Designing an antibody against a DUF7660 domain-containing protein

The target is a DUF7660 domain-containing protein from a Chitinophagaceae bacterium.

Target sequence, whose residues are written without a prefix: MQFPDTNNINSRESFIEFIELLHADLNQNKEKWENSTLETFLETLAQYAKDIQGYYDYSTPGINADTPSWKVFADMLIGASVYE

Starting antibody Fv, numbered sequentially along its heavy (H:) and light (L:) chains: VH: DVQLQESGPSLVKPSQTLSLTCSVTGDSISSYFWSWIRKFPGNRLEYMGYVFYNDDTIYNPSLKSRISITRDTSKNQYYLDLNSVTTEDTATYYCANFNLRYWGQGTLVTVSA VL: DIVLTQSPATLSVTPGNSVSLSCRASQSIGYRLHWYQQKSHESPRLLIKARGERMSGIPSRFSGSGSGTDFTLSINSVETEDFGMYFCQQNKGFLITFGGGTKLEIK

Predicted complex (target, then binder):
């Protein structure tokens, strides 16, 4: 099983494919999702959206989370599954 | 069941590179993220960093100039390299999964001349 | 960096008595505080995860409470297998930090 590289998520169509893969991961690996309910997922999505610039500053300097992109949205969704 | 096991030398000389391997069974390192932690004499724990499914890394800023964490998904292994070690890097080194639920046994690495 | 300060450094207790271990964060971390136990010659074991949720298989005598900056691990009626090191850990801001630990030892 493979997580998609979000650097390749740059269109509505690739984002749709990403969402389908994320849904399949929830179905196959629910025990690995720290935030596997709608309530915890949405709560954490909001919190991770606040914190994601810190992730980029340490991992990939030069990405600005205030510039909307399909990649940034996909990264937020992945983070919401596991961020505590 | 996820199992992690550290391997590498137990003795490293000052100024050399400390290199460790974490071998993972029961889960794939192609997903999520994978961690290195160390425990110093005196029982202080330090989170060193982790490597993500896309090879992004986040390192403890105190180590950022000296640390590299990499992976080989074909072997289901990930690695720690810590450059320019001193005796203050003597510690037990652990690998752990993304939510720190599963830890390796730990390996003591002593840095001495 | 978020600094976690655990107190006391050492806590001596007679089995059967109850204890509380403190963890203070240098800034608010909401409910995102985790507790680990490490016995001699063992790896750390996660006891309590964020929001005070006790992990499966952890005895009900362990409980976590607190939010913001002040957190407590409570052990009701300490048993002999409970002696060892206890660490708190936070993960806000992508830089995981641990507290300095509390050693729980027999009185």
């Amino acid at each position: 099983m493979q997580f998609p590289d979000t650097n390749n998520i740059n269109s509505r169509e690739s984002f749709i494919e990403f969402i389908e893969l994320l849904h399949a991961d929830l179905n196959q690996n629910k025990e690995k999702w720290e935030n596997s309910t709608l309530e915890t997922f949405l709560e954490t999505l909001a919190q991770y959206a606040k914190d994601i610039q810190g992730y980029y500053d340490y991992s990939t300097p030069g990405i600005n989370a205030d510039t909307p992109s399909w990649k940034v949205f996909a990264d937020m969704l992945i983070g919401a599954s596991v961020y505590e | 069941d996820v199992q992690l096991q550290e391997s590498g030398p137990s003795l490293v000389k000052p100024s050399q590179t400390l290199s460790l391997t974490c071998s993972v069974t029961g889960d794939s390192i192609s997903s999520y993220f994978w961690s290195w932690i160390r425990k110093f004499p005196g029982n202080r724990l330090e989170y060193m960093g982790y490597v993500f499914y896309n090879d992004d890394t986040i390192y403890n800023p105190s180590l950022k100039s000296r640390i590299s964490i990499t992976r080989d998904t074909s072997k289901n292994q990930y690695y720690l390299d810590l450059n320019s070690v001193t005796t203050e890097d003597t510690a037990t080194y652990y690998c752990a999964n993304f939510n720190l639920r599963y830890w390796g046994q730990g390996t003591l690495v002593t840095v001495s001349a | 960096d978020i600094v976690l300060t655990q107190s006391p450094a050492t806590l001596s207790v007679t089995p059967g008595n109850s204890v509380s271990l403190s963890c203070r964060a240098s800034q608010s971390i909401g409910y995102r505080l985790h507790w680990y136990q490490q016995k001699s010659h063992e790896s750390p074991r996660l006891l309590i995860k964020a929001r005070g949720e006790r992990m499966s298989g952890i005895p009900s005598r362990f409980s976590g409470s607190g939010s913001g900056t002040d957190f407590t691990l409570s052990i009701n009626s300490v048993e002999t297998e409970d002696f060892g090191m206890y660490f708190c850990q936070q993960n806000k801001g992508f830089l995981i930090t641990f507290g300095g630990g509390t050693k729980l030892e027999i009185k």

Every structure and every effect on binding described here comes from computation, not from an experiment.

Q: The first step applies H:D27F/H:Y32K/L:R32K/L:R51N to the starting design. How does it fare?

A: It scores far below the start. Originally, H:D27 forms a salt bridge with the target's K32, and L:R51 forms one with E43. H:Y32 lies against F3, K32 and V82 and hydrogen-bonds to D25, while L:R32 rests on Q47 and E84. The variant cannot be placed reliably on the target. Losing the charge pairs and the ring at H:32 is a plausible cause, though no single change can be blamed.

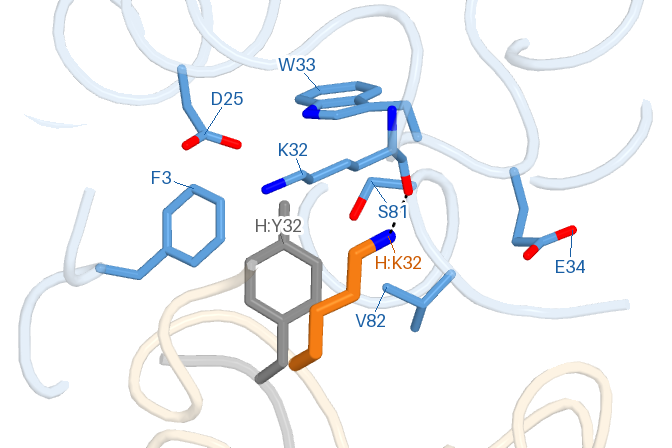
H:Y32K is shown near F3, D25, K32 and V82, with the old side chain gray, the new one orange and target residues blue. Throughout, dashed lines are the polar contacts of just the one model drawn; the description keeps to bonds found in a majority of the models.

Q: What happens when the starting design receives H:I58T/L:H34R/L:A50K/L:R51Y?

A: These changes are predicted to impair binding severely. At the start, H:I58 offers a nonpolar surface to Y55, Y58 and S59, L:H34 sits against E84, and L:A50 grazes that same glutamate. The variant's position is too uncertain to show new contacts. Threonine is smaller and more polar than isoleucine, and tyrosine cannot keep the salt bridge from L:R51 to E43, so either may contribute.

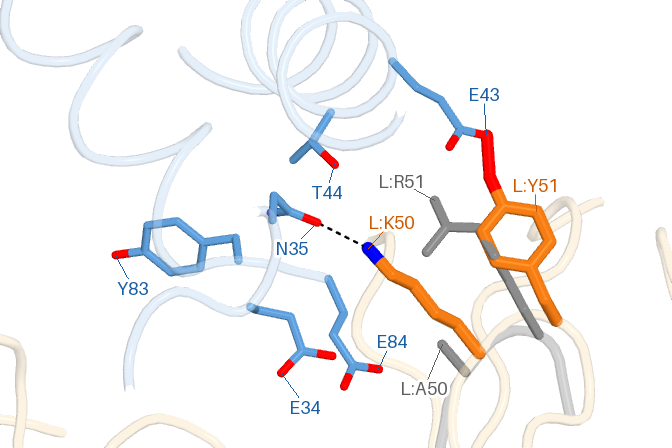
L:A50K and L:R51Y are shown with target residues including E34, E43 and E84.

Q: How does H:Y32H/H:F33M/H:F52I/L:H34D compare with the start?

A: It scores far below, with no dependable model of the complex. The heavy-chain changes replace the rings that meet F3, K32 and V82 (H:Y32), V82 (H:F33) and Y55 (H:F52), which may loosen the hydrophobic packing. L:H34D also puts an acid where histidine touched E84, possibly causing repulsion.

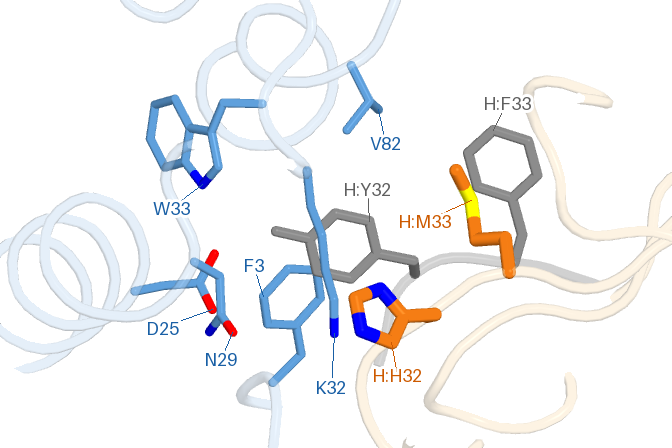
H:Y32H and H:F33M are overlaid on the starting pose near the target's F3, D25, K32 and V82.

Q: Again from the start, what is the effect of H:S31I/H:F98L/L:R51L/L:F94N?

A: The set is predicted to impair binding greatly. Beforehand, H:S31 touches F3, H:F98 meets K32 and V82, L:R51 pairs with E43, and L:F94 nestles among Y48, Y55 and Y83. No trustworthy arrangement emerges afterward. A small polar asparagine seems a poor match for that tyrosine cluster, but its effect cannot be separated from the rest.

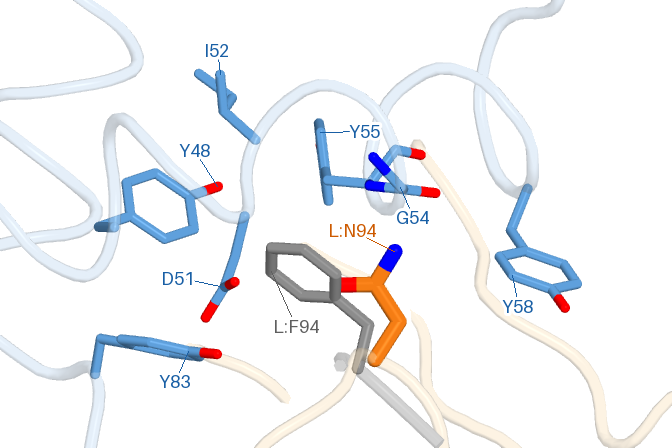
L:F94N is overlaid on the starting pose among the target's Y48, Y55, Y58 and Y83.

Q: How does the starting design respond to H:I58V/L:F94Y?

A: The pair scores far below it. Both original residues touch Y55 and its neighboring tyrosines. Valine removes a methyl group and tyrosine adds a hydroxyl, yet the antibody no longer settles into a clear position. This patch may be sensitive to small differences in shape or polarity.

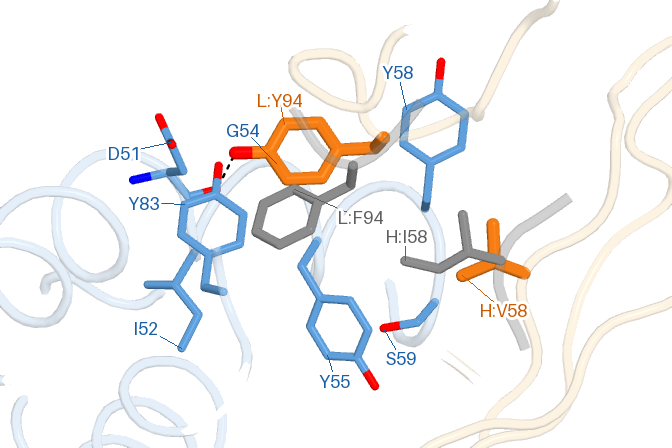
L:F94Y and H:I58V appear beside the target's Y55, Y58, S59 and Y83.

Q: What does H:Y32H/H:F52Y do to the starting design?

A: It is predicted to impair binding sharply, and the new contacts cannot be established. Histidine offers a smaller, more polar ring where H:Y32 met F3 and V82. The hydroxyl added at H:52 may be hard to accommodate where phenylalanine lay against Y55. Either change, or both, could be responsible.

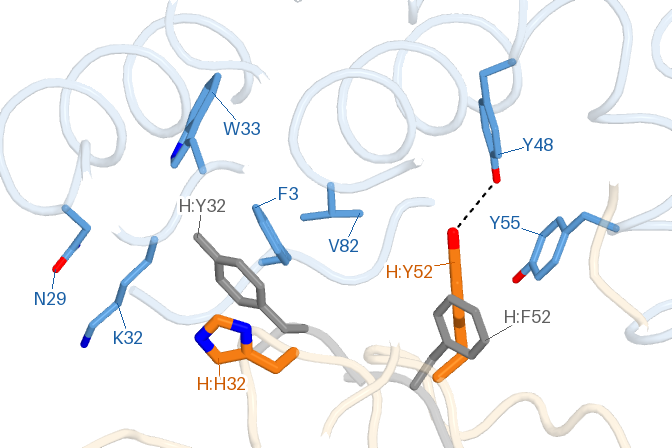
H:Y32H and H:F52Y are drawn with the target's F3, K32, Y55 and V82.

Q: How does H:S30T/H:Y32W/L:F94W/L:L95I compare with the start?

A: It scores far above the start and becomes the best design so far. H:W32 keeps tyrosine's contact with V82 but exchanges F3, K32 and D25 for Y48, I78 and G79, a largely nonpolar helical surface. In CDR-L3, L:W94 retains Y48, Y55 and Y83, adds G54 and Y58, and hydrogen-bonds to the backbone of D51. Tryptophan's broad ring plausibly suits both sites, especially where glycine leaves room to approach a helix. L:I95 touches Y58, as leucine did.

CDR-H1 also engages the target's N-terminus. Where H:S30 only brushed F3, H:T30 makes a backbone-to-backbone hydrogen bond with it. H:D27 bonds to the backbone of M1, H:S28 meets Q2, and H:G26 gains a backbone hydrogen bond with K32. Packing is lost between H:I58 and Y55, H:P61 and Y58, and H:F98 and V82. The gain belongs to the four changes together, and all are carried forward.

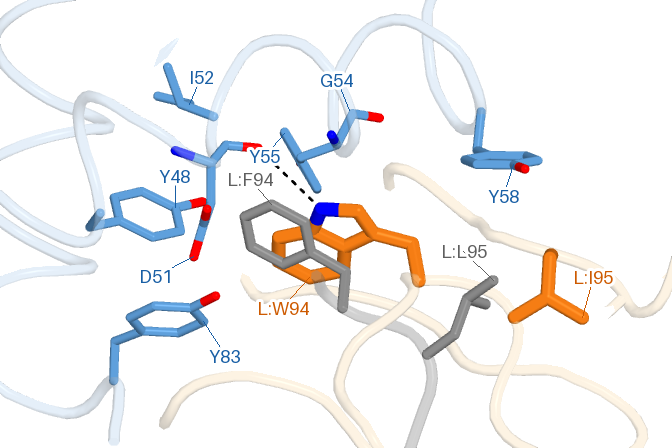
L:F94W and L:L95I are shown with the target's Y48, D51, G54, Y55, Y58 and Y83.

Q: What follows from adding H:S31N/H:F52Y to this design?

A: The result scores far below the best design so far. H:S31 had rested against M1 and H:F52 against Y55, and the variant yields no reliable pose. H:F52Y has now appeared in two unfavorable pairs, which casts suspicion on its hydroxyl without isolating it.

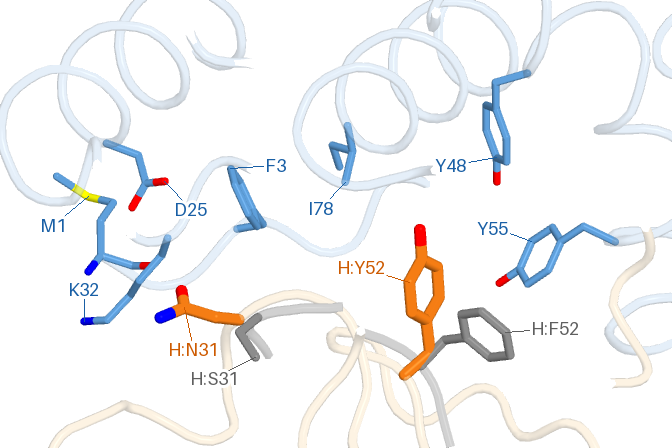
H:S31N and H:F52Y appear with target residues including M1, F3 and Y55.

Q: How does H:I58Y alone affect the best design so far?

A: It is predicted to impair binding strongly. Isoleucine at this CDR-H2 position touches the target's Y58 and S59, whereas tyrosine keeps only Y58. Farther away, CDR-H1 loses hydrogen bonds with M1 and K32 and packing on Q2. New contacts, including a salt bridge from H:R101 to E84, do not compensate. The bulky ring may shift how the whole antibody sits.

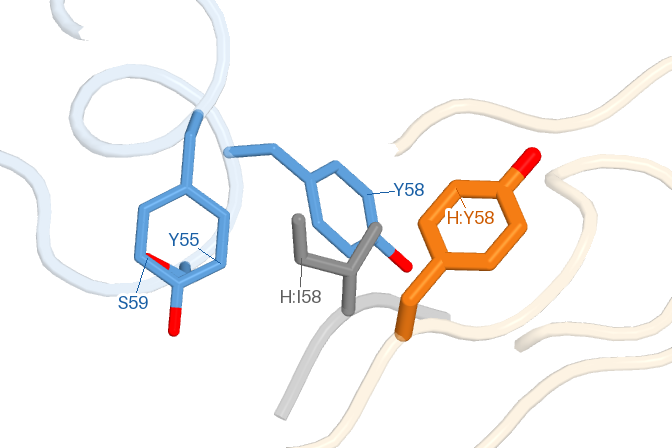
H:I58Y is shown beside the target's Y55, Y58 and S59.

Q: And if the single change is H:F98Y?

A: This is predicted to improve binding, and it is kept. The CDR-H3 residue lies against M1 both before and after, so the contacts do not explain the gain. Tyrosine preserves the aromatic ring and adds a hydroxyl, which this site evidently tolerates.

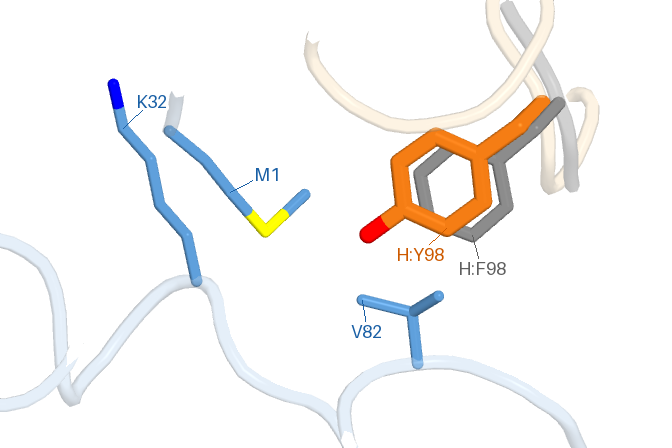
H:F98Y is drawn with the target's M1, K32 and V82.

Q: With H:Y98 in place, what does H:D55G/L:I96L do?

A: It scores below the best design so far and is dropped. Neither position touches the target consistently, before or after. H:W32 gains packing on Y83 and L:W94 on D51, which does not account for the decline. An indirect effect, such as glycine making CDR-H2 more flexible, is possible.

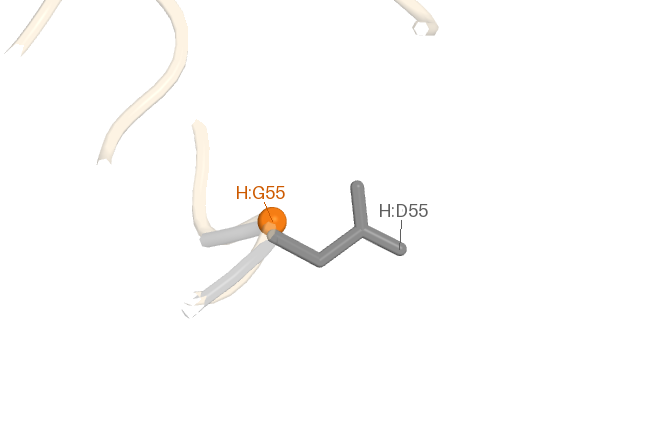
H:D55G is shown with no target residue near enough to draw.

Q: The next step tries H:L100Y/L:E53K. What is the result?

A: The pair scores above the best design so far, and both changes carry forward. Neither the old nor the new residues hold a steady contact with the target. Elsewhere, H:Y98 gains a hydrogen bond to the backbone of K32, while L:W94 gives up Y48, G54 and its bond to D51. The benefit is probably indirect: H:Y100 may adjust CDR-H3, or lysine in CDR-L2 may better suit the acidic surface facing the light chain.

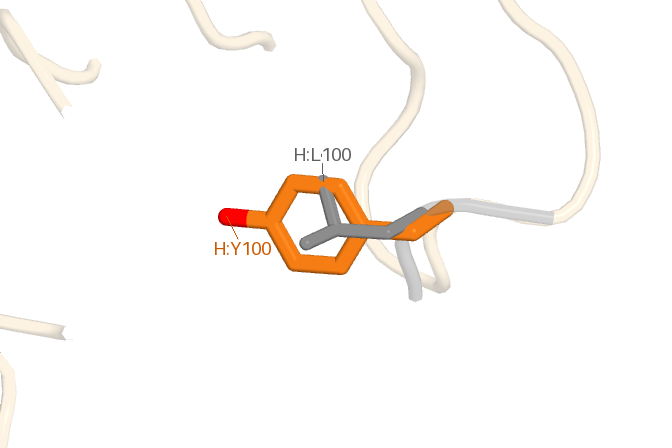
H:L100Y is shown with no target residue within drawing range.

Q: How does the updated design fare with H:I58W?

A: The change is predicted to impair binding greatly. In this design isoleucine reaches Y55, Y58 and S59, but tryptophan touches only Y58. CDR-H1 loses its backbone-directed bonds to M1 and F3 and its packing on Q2, although H:W32 picks up F3 and S81. The resemblance to H:I58Y suggests that a large ring here disturbs distant parts of the interface.

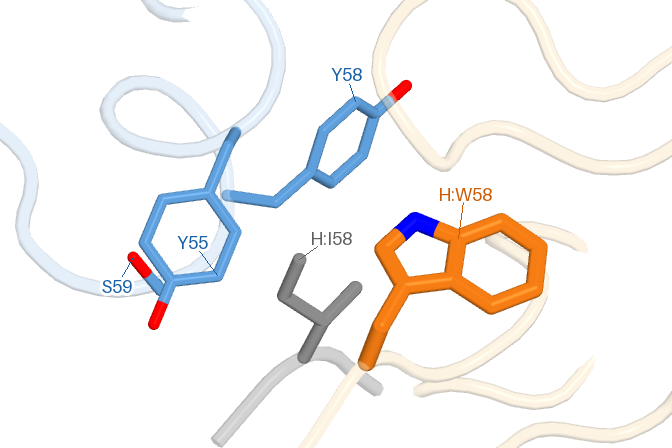
H:I58W appears next to the target's Y55, Y58 and S59.

Q: Where does H:F52I/H:N99S stand against the best design so far?

A: It scores far below. H:I52 still touches Y55, and H:S99 just grazes E34 where asparagine had no stable partner. CDR-H1 rearranges, with H:D27 and H:T30 losing their bonds to M1 and F3 as H:S31 makes new contacts with both. A branched aliphatic side chain may not substitute for ring-against-ring packing on Y55, though the serine could also matter.

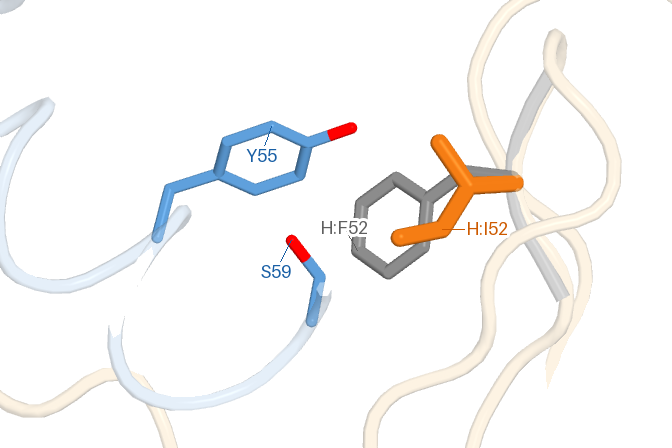
H:F52I is drawn with the target's Y55 and S59.

Q: What is the effect of L:G30E/L:I95V?

A: These changes are predicted to impair binding. L:30 has no lasting contact in either form, and valine still meets Y58 as isoleucine did. L:W94 recovers Y48, G54 and the D51 hydrogen bond, but H:W32 loses Y48 and I78. That trade may be unfavorable, suggesting that the heavy-chain tryptophan's packing is the more valuable.

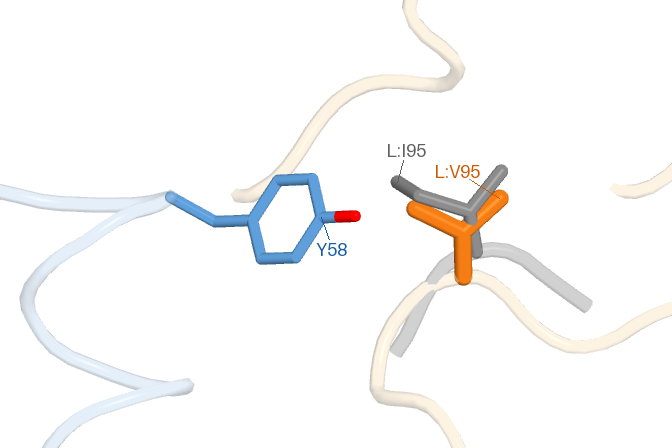
L:I95V is shown beside the target's Y58.

Q: How does the best design so far respond to H:T57L?

A: It scores about the same, so threonine stays. Either residue only skims Y58 and S59, and a contact gained between L:W94 and Y83 makes no evident difference. This position appears peripheral, unlike its neighbor H:I58.

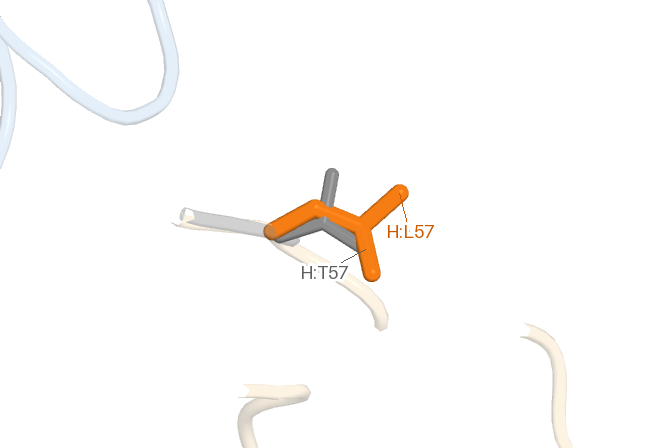
H:T57L is shown without target residues, none being close enough to draw.

Q: What happens with H:S28Y/H:Y53F/H:N54H/H:R101K?

A: The variant scores far below the best design so far. H:F53 keeps the packing on F3 and I78 but, lacking a hydroxyl, loses the hydrogen bond to D75. H:H54 retains D5 and the bond to Y55 but loses the bond to T6. H:Y28 touches Q2 as serine did, and H:K101 gives up arginine's faint contact with E34. The missing CDR-H2 hydrogen bonds are a likely cause, although this step does not isolate them.

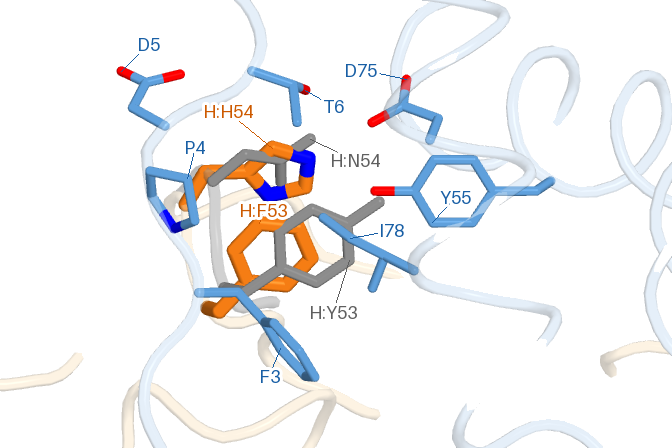
H:N54H and H:Y53F appear with the target's F3, D5, T6, Y55, D75 and I78.

Q: How does H:D27Q compare with the best design so far?

A: It is predicted to impair binding. Aspartate lies against K32, forms a salt bridge with it and hydrogen-bonds to the backbone of M1. The longer, neutral glutamine hardly reaches K32. Neighbors shift too: H:T30 loses its bond with F3 and H:S31 leaves M1, while H:W32 gains F3 and K32. The short acidic side chain probably helps anchor this loop.

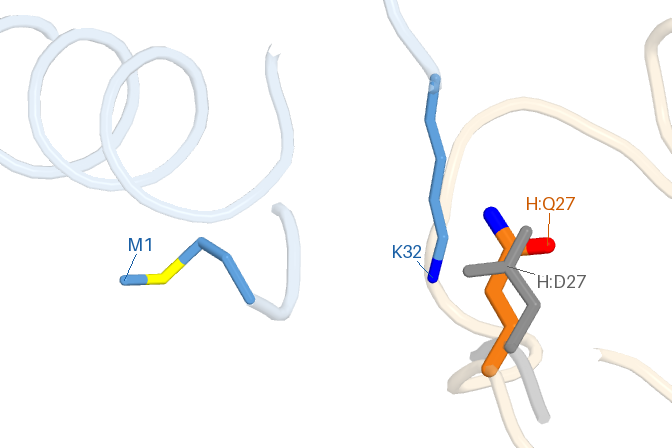
H:D27Q is drawn with the target's M1 and K32.

The best design overall carries H:S30T/H:Y32W/H:F98Y/H:L100Y/L:E53K/L:F94W/L:L95I. It scores far above the start, and its interface is predicted with confidence.

Its sequence: VH: DVQLQESGPSLVKPSQTLSLTCSVTGDSITSWFWSWIRKFPGNRLEYMGYVFYNDDTIYNPSLKSRISITRDTSKNQYYLDLNSVTTEDTATYYCANYNYRYWGQGTLVTVSA VL: DIVLTQSPATLSVTPGNSVSLSCRASQSIGYRLHWYQQKSHESPRLLIKARGKRMSGIPSRFSGSGSGTDFTLSINSVETEDFGMYFCQQNKGWIITFGGGTKLEIK

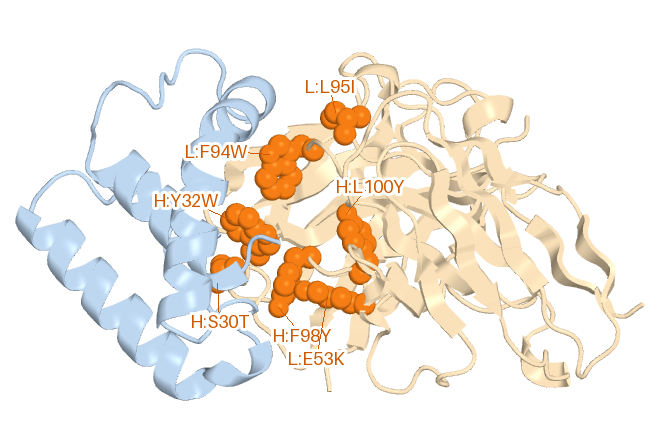
The whole final complex shows the target in pale blue and the binder in pale orange, with side chains that differ from the start as orange spheres.

The predictions favor a binder that covers the target's helices with aromatic and nonpolar side chains. Tryptophan at H:32 lies over Y48, I78, G79 and V82, while tryptophan at L:94 meets Y55 and Y58, supported by isoleucine at L:95. These arrived together with H:T30, so their separate contributions are unknown. Phenylalanine at H:52 and isoleucine at H:58 complete the packing around Y55.

Around this core, the predictions favor specific polar partners: aspartate at H:27 for K32 and M1, a CDR-H1 backbone able to pair with F3, tyrosine at H:53 for D75, and asparagine at H:54 for T6 and Y55. The final model also has H:D56 bonding to Y55 and L:K49 pairing with E34 and E84, though neither was varied. Tyrosine is preferred over phenylalanine at H:98, and H:L100Y/L:E53K helps as a pair without steady contact.

The clearest things to avoid are large rings at H:58 and replacing the H:27 aspartate with neutral glutamine, each unfavorable alone. Evidence from combined changes also argues against smaller or more polar residues at H:32 and L:94, replacing H:F52, and removing the hydrogen bonds of CDR-H2. Several variants gain new contacts yet score lower while disturbing CDR-H1's modelled hold on M1, Q2 and F3, so the predictions favor keeping that arrangement intact.